The starting design is a 70-residue minibinder set against a methyltransferase type 11 domain-containing protein from Marispirochaeta.

Target: MLLTELNLKMLNLEARKFTDAIIGHLPLKSGQKVADIGAGGGAFTLPLARTVGAAGEVYAVDTDSHRLAYIARTARRAGLSNQIILVLGDTDDCLIPEDSVDLVFSRNSFHHLDNPNTYFSSVRRALKPGGAVAVIDHDGSRGWMPKHGHSTPPERISRVLEGTGFRFSERITQIPGQSFQIFLK

Starting design: MVRKYVILLKDAPPDESIVDILIDDANNKDGAVMVRVPPYKFYAKNDEEGLEVIRDIYSEYTNIEIIEVD

A model of the two together, with the target as the first chain:
């Protein structure tokens, strides 16, 4: 087992306790197509693949080929390869084909974007008419945890999404320490 | 145009040592490609980046060679 793979496995284990709660709030149904932006070790990719089922698809997007390779191997071991399409994306472009997905899911990735307006323009293109975006990030309400990451004010997220042509739909408040906002194309 | 490659997994048993790769243009994006190496499928900007993902998927093998076929 590669050190990178072990690190990703540990990240996935740490994330598992709240994946069901988050997915339960998404506007996502069996058979639909969803993108997992900044897929990392696939902590949400695999549960999303189970949710959409064999008739649906998950686009797992990351700029790191090693992370995508880990997702690929993990999905194979779980019997989920048929529902998963990997995407080696760019910093500014999700690289998902036009009108391909019903939902884009972005968790803990927004604060890493250098050019969020450009990125979410590519997300808007990837969405089908009537599609939605869910954006989750640390909101700073849990104080400063310097060694564990950064936070994003929720209004900065909504300003970027609305500035790229999305309409705010809903804020979900059940996930402690994280903003969870849904936007419509 | 579909492009074919073959992975030679020199560490693998003979019946698992050759894996076929198909790469096709994504049609609606400049230079984007769809890579298929069952059971895996993915998008990348070009053939070279697609093959990078494949090398990483098969990185448990120490002796990988990828050859374009016709």
């Amino acid at each position: 087992m590669l050190l990178t793979e072990l690190n990703l496995k540990m990240l996935n284990l740490e994330a598992r306790k709240f994946t069901d709660a988050i997915i339960g709030h998404l506007p996502l149904k069996s058979g639909q197509k969803v993108a997992d932006i900044g897929a990392g070790g696939g902590a949400f990719t695999l549960p999303l693949a189970r949710t959409v089922g064999a008739a649906g698809e998950v686009y797992a997007v990351d700029t790191d080929s090693h992370r995508l390779a880990y997702i690929a191997r993990t999905a194979r071991r779980a019997g989920l390869s048929n529902q998963i399409i990997l995407v080696l994306g760019d910093t500014d472009d999700c690289l998902i084909p036009e009108d391909s997905v019903d939902l884009v899911f972005s968790r803990n990735s927004f604060h890493h974007l250098d050019n969020p307006n450009t990125y979410f323009s590519s997300v808007r293109r990837a969405l089908k008419p009537g599609g939605a975006v869910a954006v989750i990030d640390h909101d700073g309400s849990r104080g400063w945890m310097p060694k564990h990451g950064h936070s994003t004010p929720p209004e900065r997220i909504s300003r970027v999404l609305e500035g790229t042509g999305f309409r705010f739909s809903e804020r979900i408040t059940q996930i402690p320490g994280q903003s969870f906002q849904i936007f419509l194309k | 145009m579909v492009r074919k490659y073959v992975i030679l997994l020199k560490d693998a048993p003979p019946d698992e040592s050759i894996v076929d790769i198909l790469i096709d243009d994504a049609n609606n994006k400049d230079g984007a490609v769809m890579v298929r190496v069952p059971p895996y499928k993915f998008y990348a900007k070009n053939d070279e980046e697609g093959l990078e993902v494949i090398r990483d998927i098969y990185s448990e093998y120490t002796n990988i060679e990828i050859i374009e076929v016709d």

The binder's fourth strand pairs with a target strand, its K41 and Y43 making backbone hydrogen bonds to target L86 and L88. Its first helix rests against the target helix bearing S65, A69 and R73. Every structure and binding effect here is computed, not measured. Each trial mutates the running best, and only improvements carry forward.

## Trial 1: position 32

The mutation is A to E at position 32, a loop residue with no steady target contact. The model suggests this lowers affinity. E32 reaches target L95, while binder K45 stops packing against target D90. A charge may be a poor neighbour for leucine.

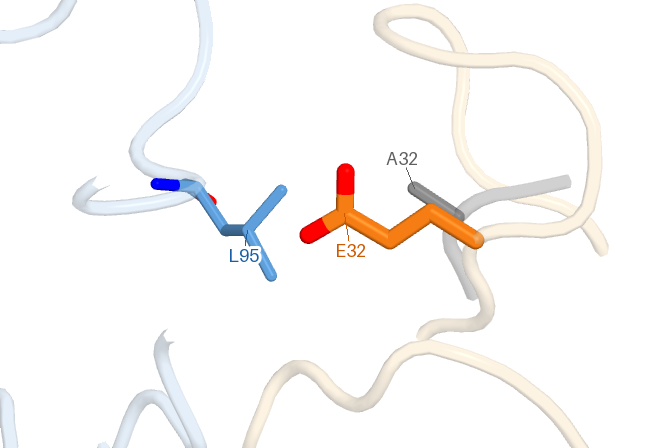
A to E at position 32 beside target L95, with the old side chain gray, the new one orange and the target blue. Dashes in these pictures mark polar contacts in a single prediction; only those that persist from model to model count as bonds in the text.

## Trial 2: positions 49 and 56

E to W at position 49 comes with D to S at position 56, both in the helix. E49 touches target L88, and D56 contacts target S65, H66 and R73. Predicted affinity is far below the running best's. No reliable pose emerges, and the two effects cannot be separated.

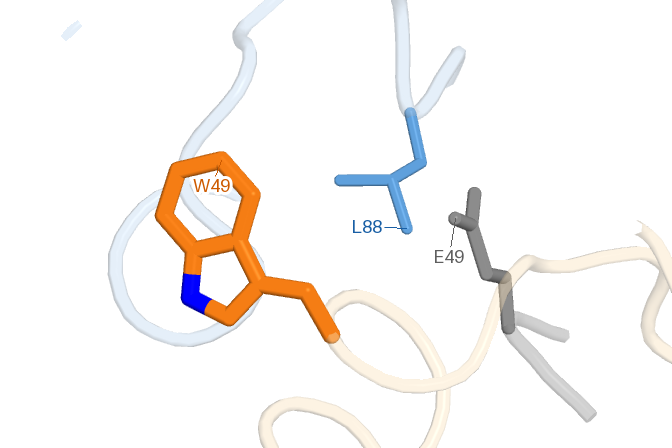
E to W at position 49 near target L88, overlaid on the earlier pose.

## Trial 3: positions 39 and 49

P to N at position 39 joins E to I at position 49. Loop residue P39 lies against target R76 and S81, and E49 against target L88. The variant is predicted to be a much worse binder. It cannot be placed with confidence, and either mutation could be responsible.

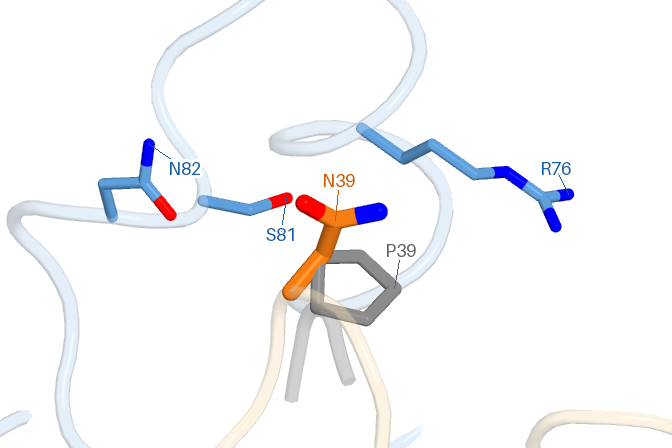
P to N at position 39 with target R76, S81 and N82.

## Trial 4: position 49

E to N at position 49 changes that neighbour of target L88 alone. This binder is modelled to engage the target far less tightly, with no dependable pose. Glutamate's length or charge may matter, though the L88 contact does not explain why.

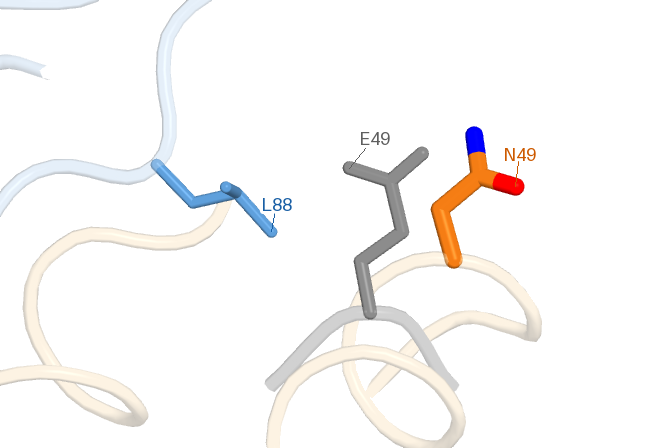
E to N at position 49 near target L88, overlaid on the earlier pose.

## Trial 5: positions 40 and 41

The pairing strand takes Y to N at position 40 and K to S at position 41. Y40 contacts target A72 and R76, while K41 salt-bridges target E57 and touches I85. In the prediction, the pair appears highly detrimental to binding. The pose becomes uncertain, perhaps because short polar side chains cover too little surface.

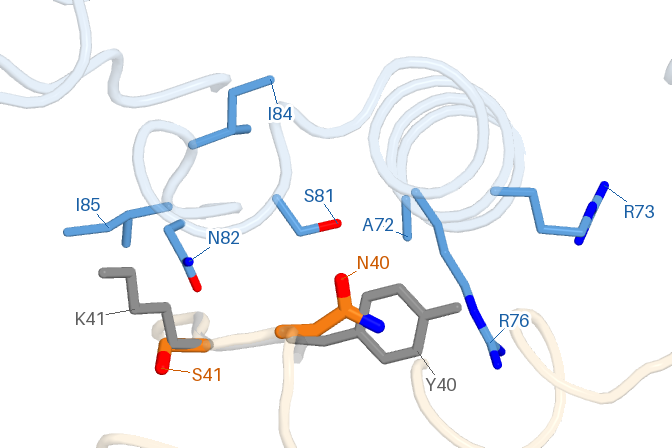
Y to N at position 40 and K to S at position 41, with target residues including A72, R76 and I85.

## Trial 6: positions 39 and 42

P to E at position 39 accompanies F to L at position 42. P39 touches target R76 and S81, and strand residue F42 touches target L86. Following these mutations, the design is predicted to bind more strongly and becomes the running best.

E39 forms a salt bridge with target R76, L42 keeps the L86 contact, and binder V53 reaches target L68. Hydrogen bonds from Y40 to target R76 and from K41 to target N82 drop out. The new charge pair plausibly helps, but the smaller leucine may contribute too.

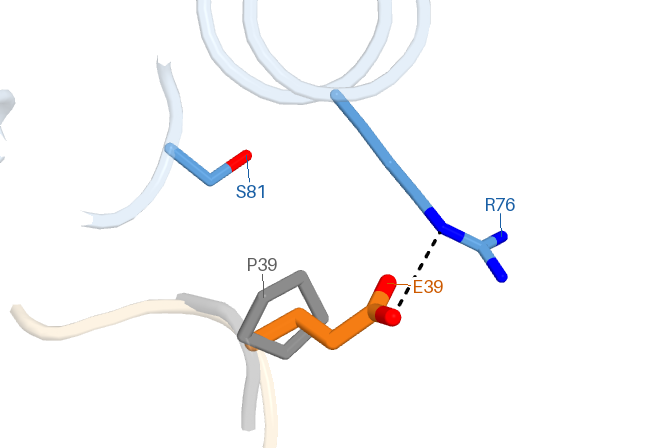
P to E at position 39 with target R76 and S81.

## Trial 7: positions 43 and 52

Y to F at position 43 is paired with E to K at position 52. Strand residue Y43 sits against target Y59, I85, V87 and P97, and helix residue E52 against target S65. The model suggests affinity stays about where it was. Both replacements keep those contacts, which may explain the tie, although binder K45 loses packing with target D90 and L95.

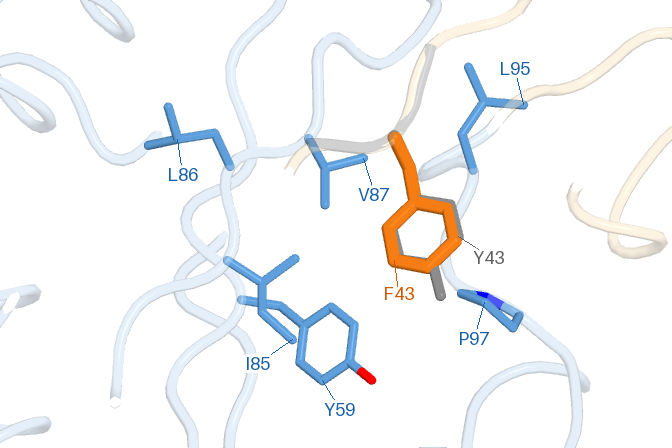
Y to F at position 43, with target residues including Y59, I85, V87 and P97.

## Trial 8: position 41

Next is K to R at position 41, where the lysine's only steady contact is now its backbone bond to target L86. Computed affinity seems much the same as the running best's. R41 adds a salt bridge to target E57, a hydrogen bond to N82 and packing against I85, so extra contacts do not guarantee a gain.

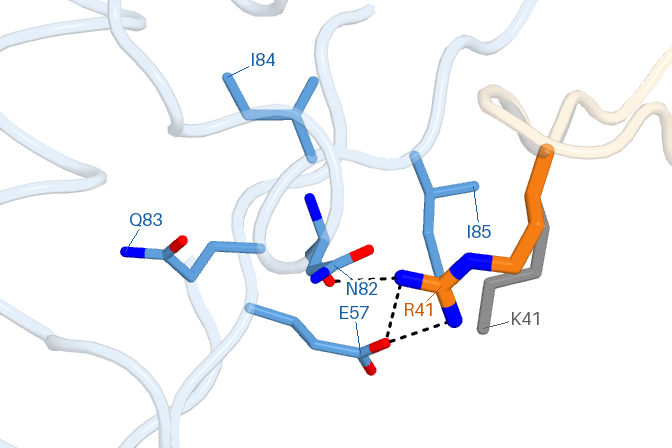
K to R at position 41, with target residues including E57, N82 and I85.

## Trial 9: position 43

Y to F at position 43, alone, removes the hydroxyl from the ring lying on target Y59, I85, V87 and P97. The variant is predicted to be about as good a binder as the running best. All its contacts there survive, suggesting that the ring and backbone do the work.

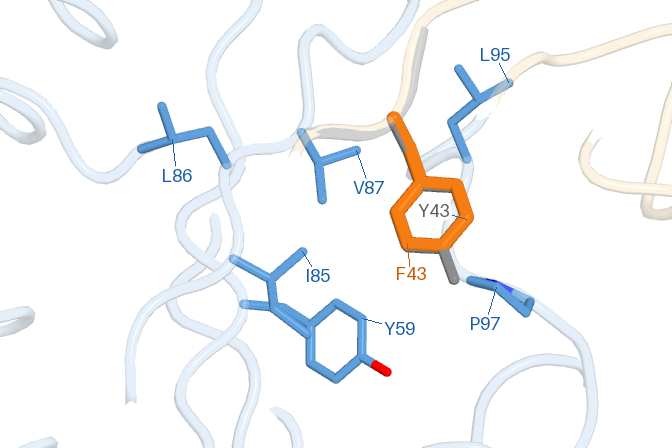
Y to F at position 43, with target residues including Y59, V87 and P97.

## Trial 10: positions 29 and 44

K to A at position 29 comes with A to L at position 44. Loop residue K29 now salt-bridges target D93 and touches L95, near the like-charged R125. Strand residue A44 only grazes target L88 and L95. This binder is expected to engage far less tightly. Its placement is unreliable; leucine may crowd the strand pairing, but that mutation is not isolated.

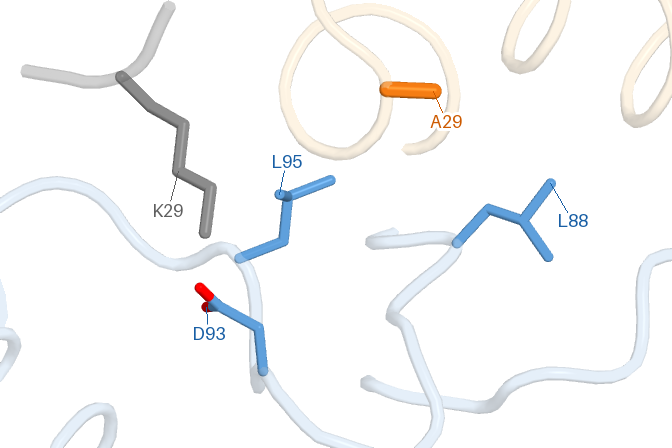
K to A at position 29 with target L88, D93 and L95, overlaid on the earlier pose.

## Trial 11: position 45

K to E at position 45 reverses the charge of a loop residue that salt-bridges target D90 and touches L95. The mutation appears very harmful to predicted binding. No trustworthy pose remains, and repulsion from D90 is a likely cause.

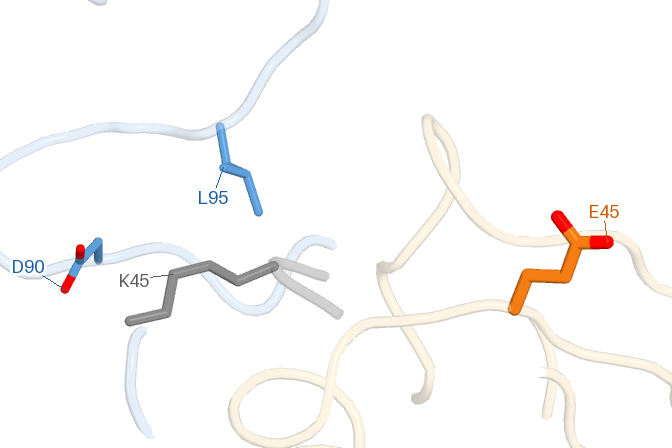
K to E at position 45 with target D90 and L95, overlaid on the earlier pose.

## Trial 12: positions 29 and 41

K to S at position 29 joins K to R at position 41. K29 contacts target D93 and L95, and K41 bonds to the backbone of target L86. Afterwards, the design is predicted to bind about as strongly as before. S29 makes no lasting contact, while R41 again reaches target E57, N82 and I85. Either K29 is dispensable or the arginine offsets its loss.

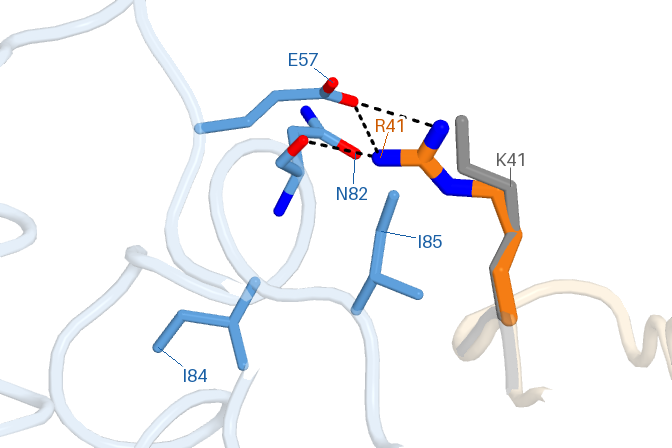
K to R at position 41 with target E57, N82, I84 and I85.

## Trial 13: positions 41 and 42

K to R at position 41 and L to M at position 42 alter two strand residues that contact target L86. The model suggests affinity is essentially unchanged. R41 makes the same added contacts, and M42 still rests on L86, which apparently accepts either hydrophobic partner.

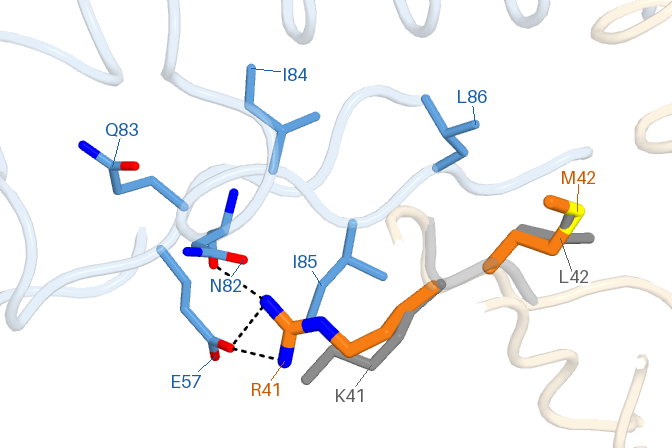
K to R at position 41 and L to M at position 42, with target residues including E57, I85 and L86.

## Trial 14: positions 43 and 56

Y to F at position 43 returns with D to A at position 56. Y43 covers the patch around target V87, and D56 hydrogen-bonds to target S65, H66 and R73. Predicted affinity roughly matches the running best's. F43 keeps its contacts, while A56 touches H66 and retains only the backbone bond to R73. Binder E52 gains a hydrogen bond to target S65, possibly compensating.

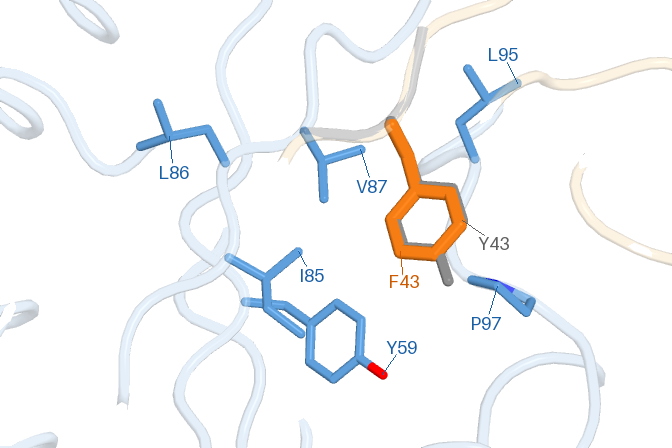
Y to F at position 43, with target residues including Y59, I85 and V87.

## Trial 15: position 27

N to K at position 27 changes a loop residue that just brushes target P97. The variant is predicted to be a better binder and becomes the running best.

K27 itself still hardly meets the target. However, binder N28 gains a backbone hydrogen bond with target E98 and K29 settles against target P97, while K45 loses packing with target D90. The benefit may be indirect, through a repositioned loop.

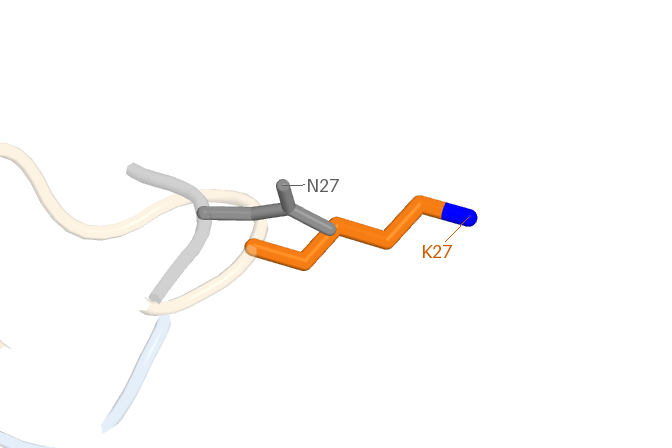
N to K at position 27, with no target residue near enough to draw.

## Trial 16: position 39

E to P at position 39 puts the original proline in place of the salt-bridge partner of target R76. This binder is modelled to engage far less tightly, without a convincing pose. That points to the charge pair's importance here, although the starting design, with N27 and F42, does dock with proline.

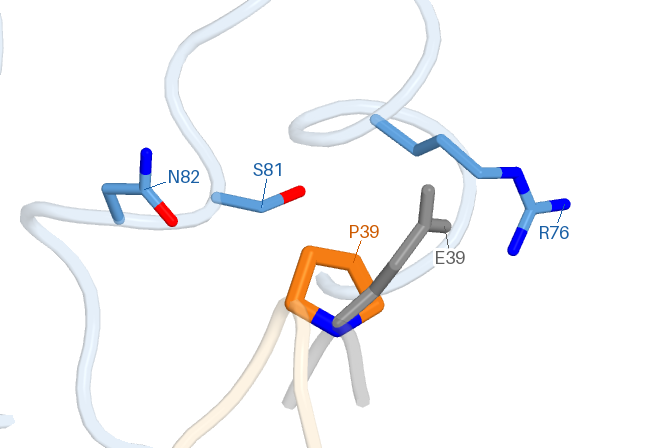
E to P at position 39 with target R76, S81 and N82.

## Trial 17: positions 32 and 39

A to E at position 32 is combined with E to P at position 39. A32 now touches target L95, and E39 pairs with target R76. Together they appear strongly detrimental to computed binding. P39 has no steady contact, E32 sits near the like-charged target D93, and binder N28 loses its bond to target E98. A few contacts form elsewhere, but the poorer charge matching probably outweighs them.

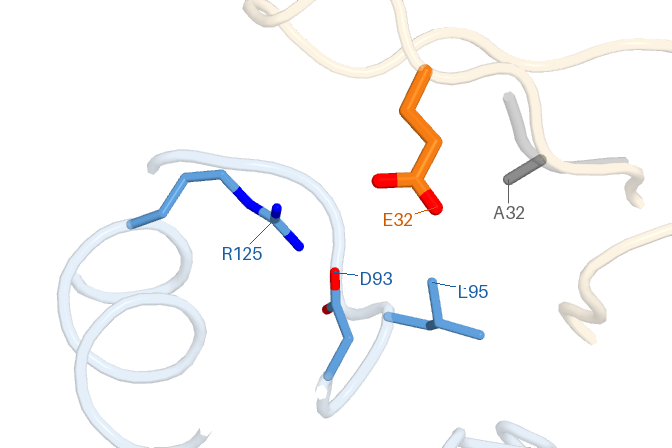
A to E at position 32 with target D93, L95 and R125, the old binder overlaid on the new pose.

## Trial 18: positions 39 and 41

E to P at position 39 comes with K to R at position 41. E39 pairs with target R76, and K41 currently contacts target E57, I85 and L86. Following these mutations, predicted binding is much weaker, and the pose is unresolved. Proline is the likelier cause, since it does similar damage alone.

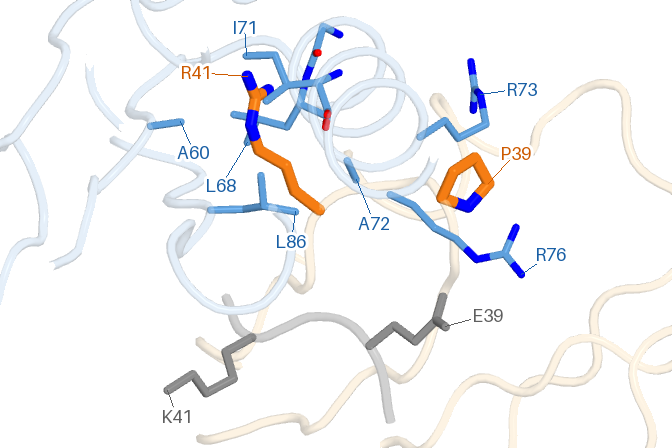
E to P at position 39 and K to R at position 41, overlaid on the earlier pose, with target residues including R73, R76 and L86.

## What this target wants

The overall best carries N to K at position 27, P to E at position 39 and F to L at position 42. It has a confidently modelled interface and is predicted to bind better than the start.

Final design: MVRKYVILLKDAPPDESIVDILIDDAKNKDGAVMVRVPEYKLYAKNDEEGLEVIRDIYSEYTNIEIIEVD

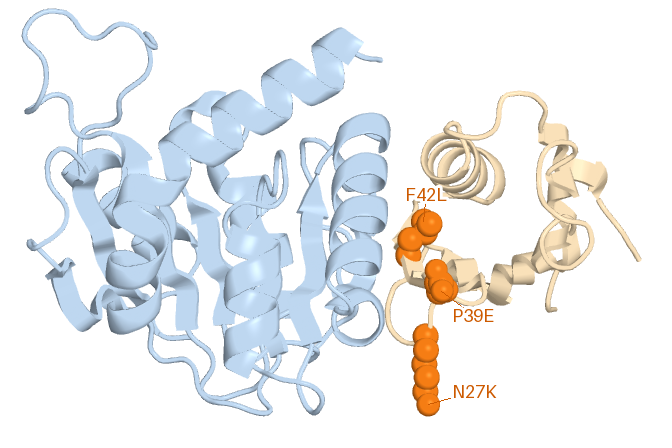
The final complex, with the target pale blue, the binder pale orange and side chains that differ from the start as orange spheres.

The predictions favor a binder strand paired with target L86 and L88. It carries Y40, a long basic residue at 41, leucine or methionine at 42, and tyrosine or phenylalanine at 43. On either side they favor complementary charges: glutamate at 39 for target R76 and lysine at 45 for target D90. Lysine at 27 seems to help its loop meet target P97 and E98. In the binder helix, E49 is best kept and the unvaried V53 and I57 supply hydrophobic packing, while 52 and 56 look more tolerant.

The predictions argue against glutamate at 32 or 45, asparagine at 49, and a return to proline at 39. Shortening 40 and 41 together or enlarging A44 also looks risky, though that evidence comes only from paired mutations.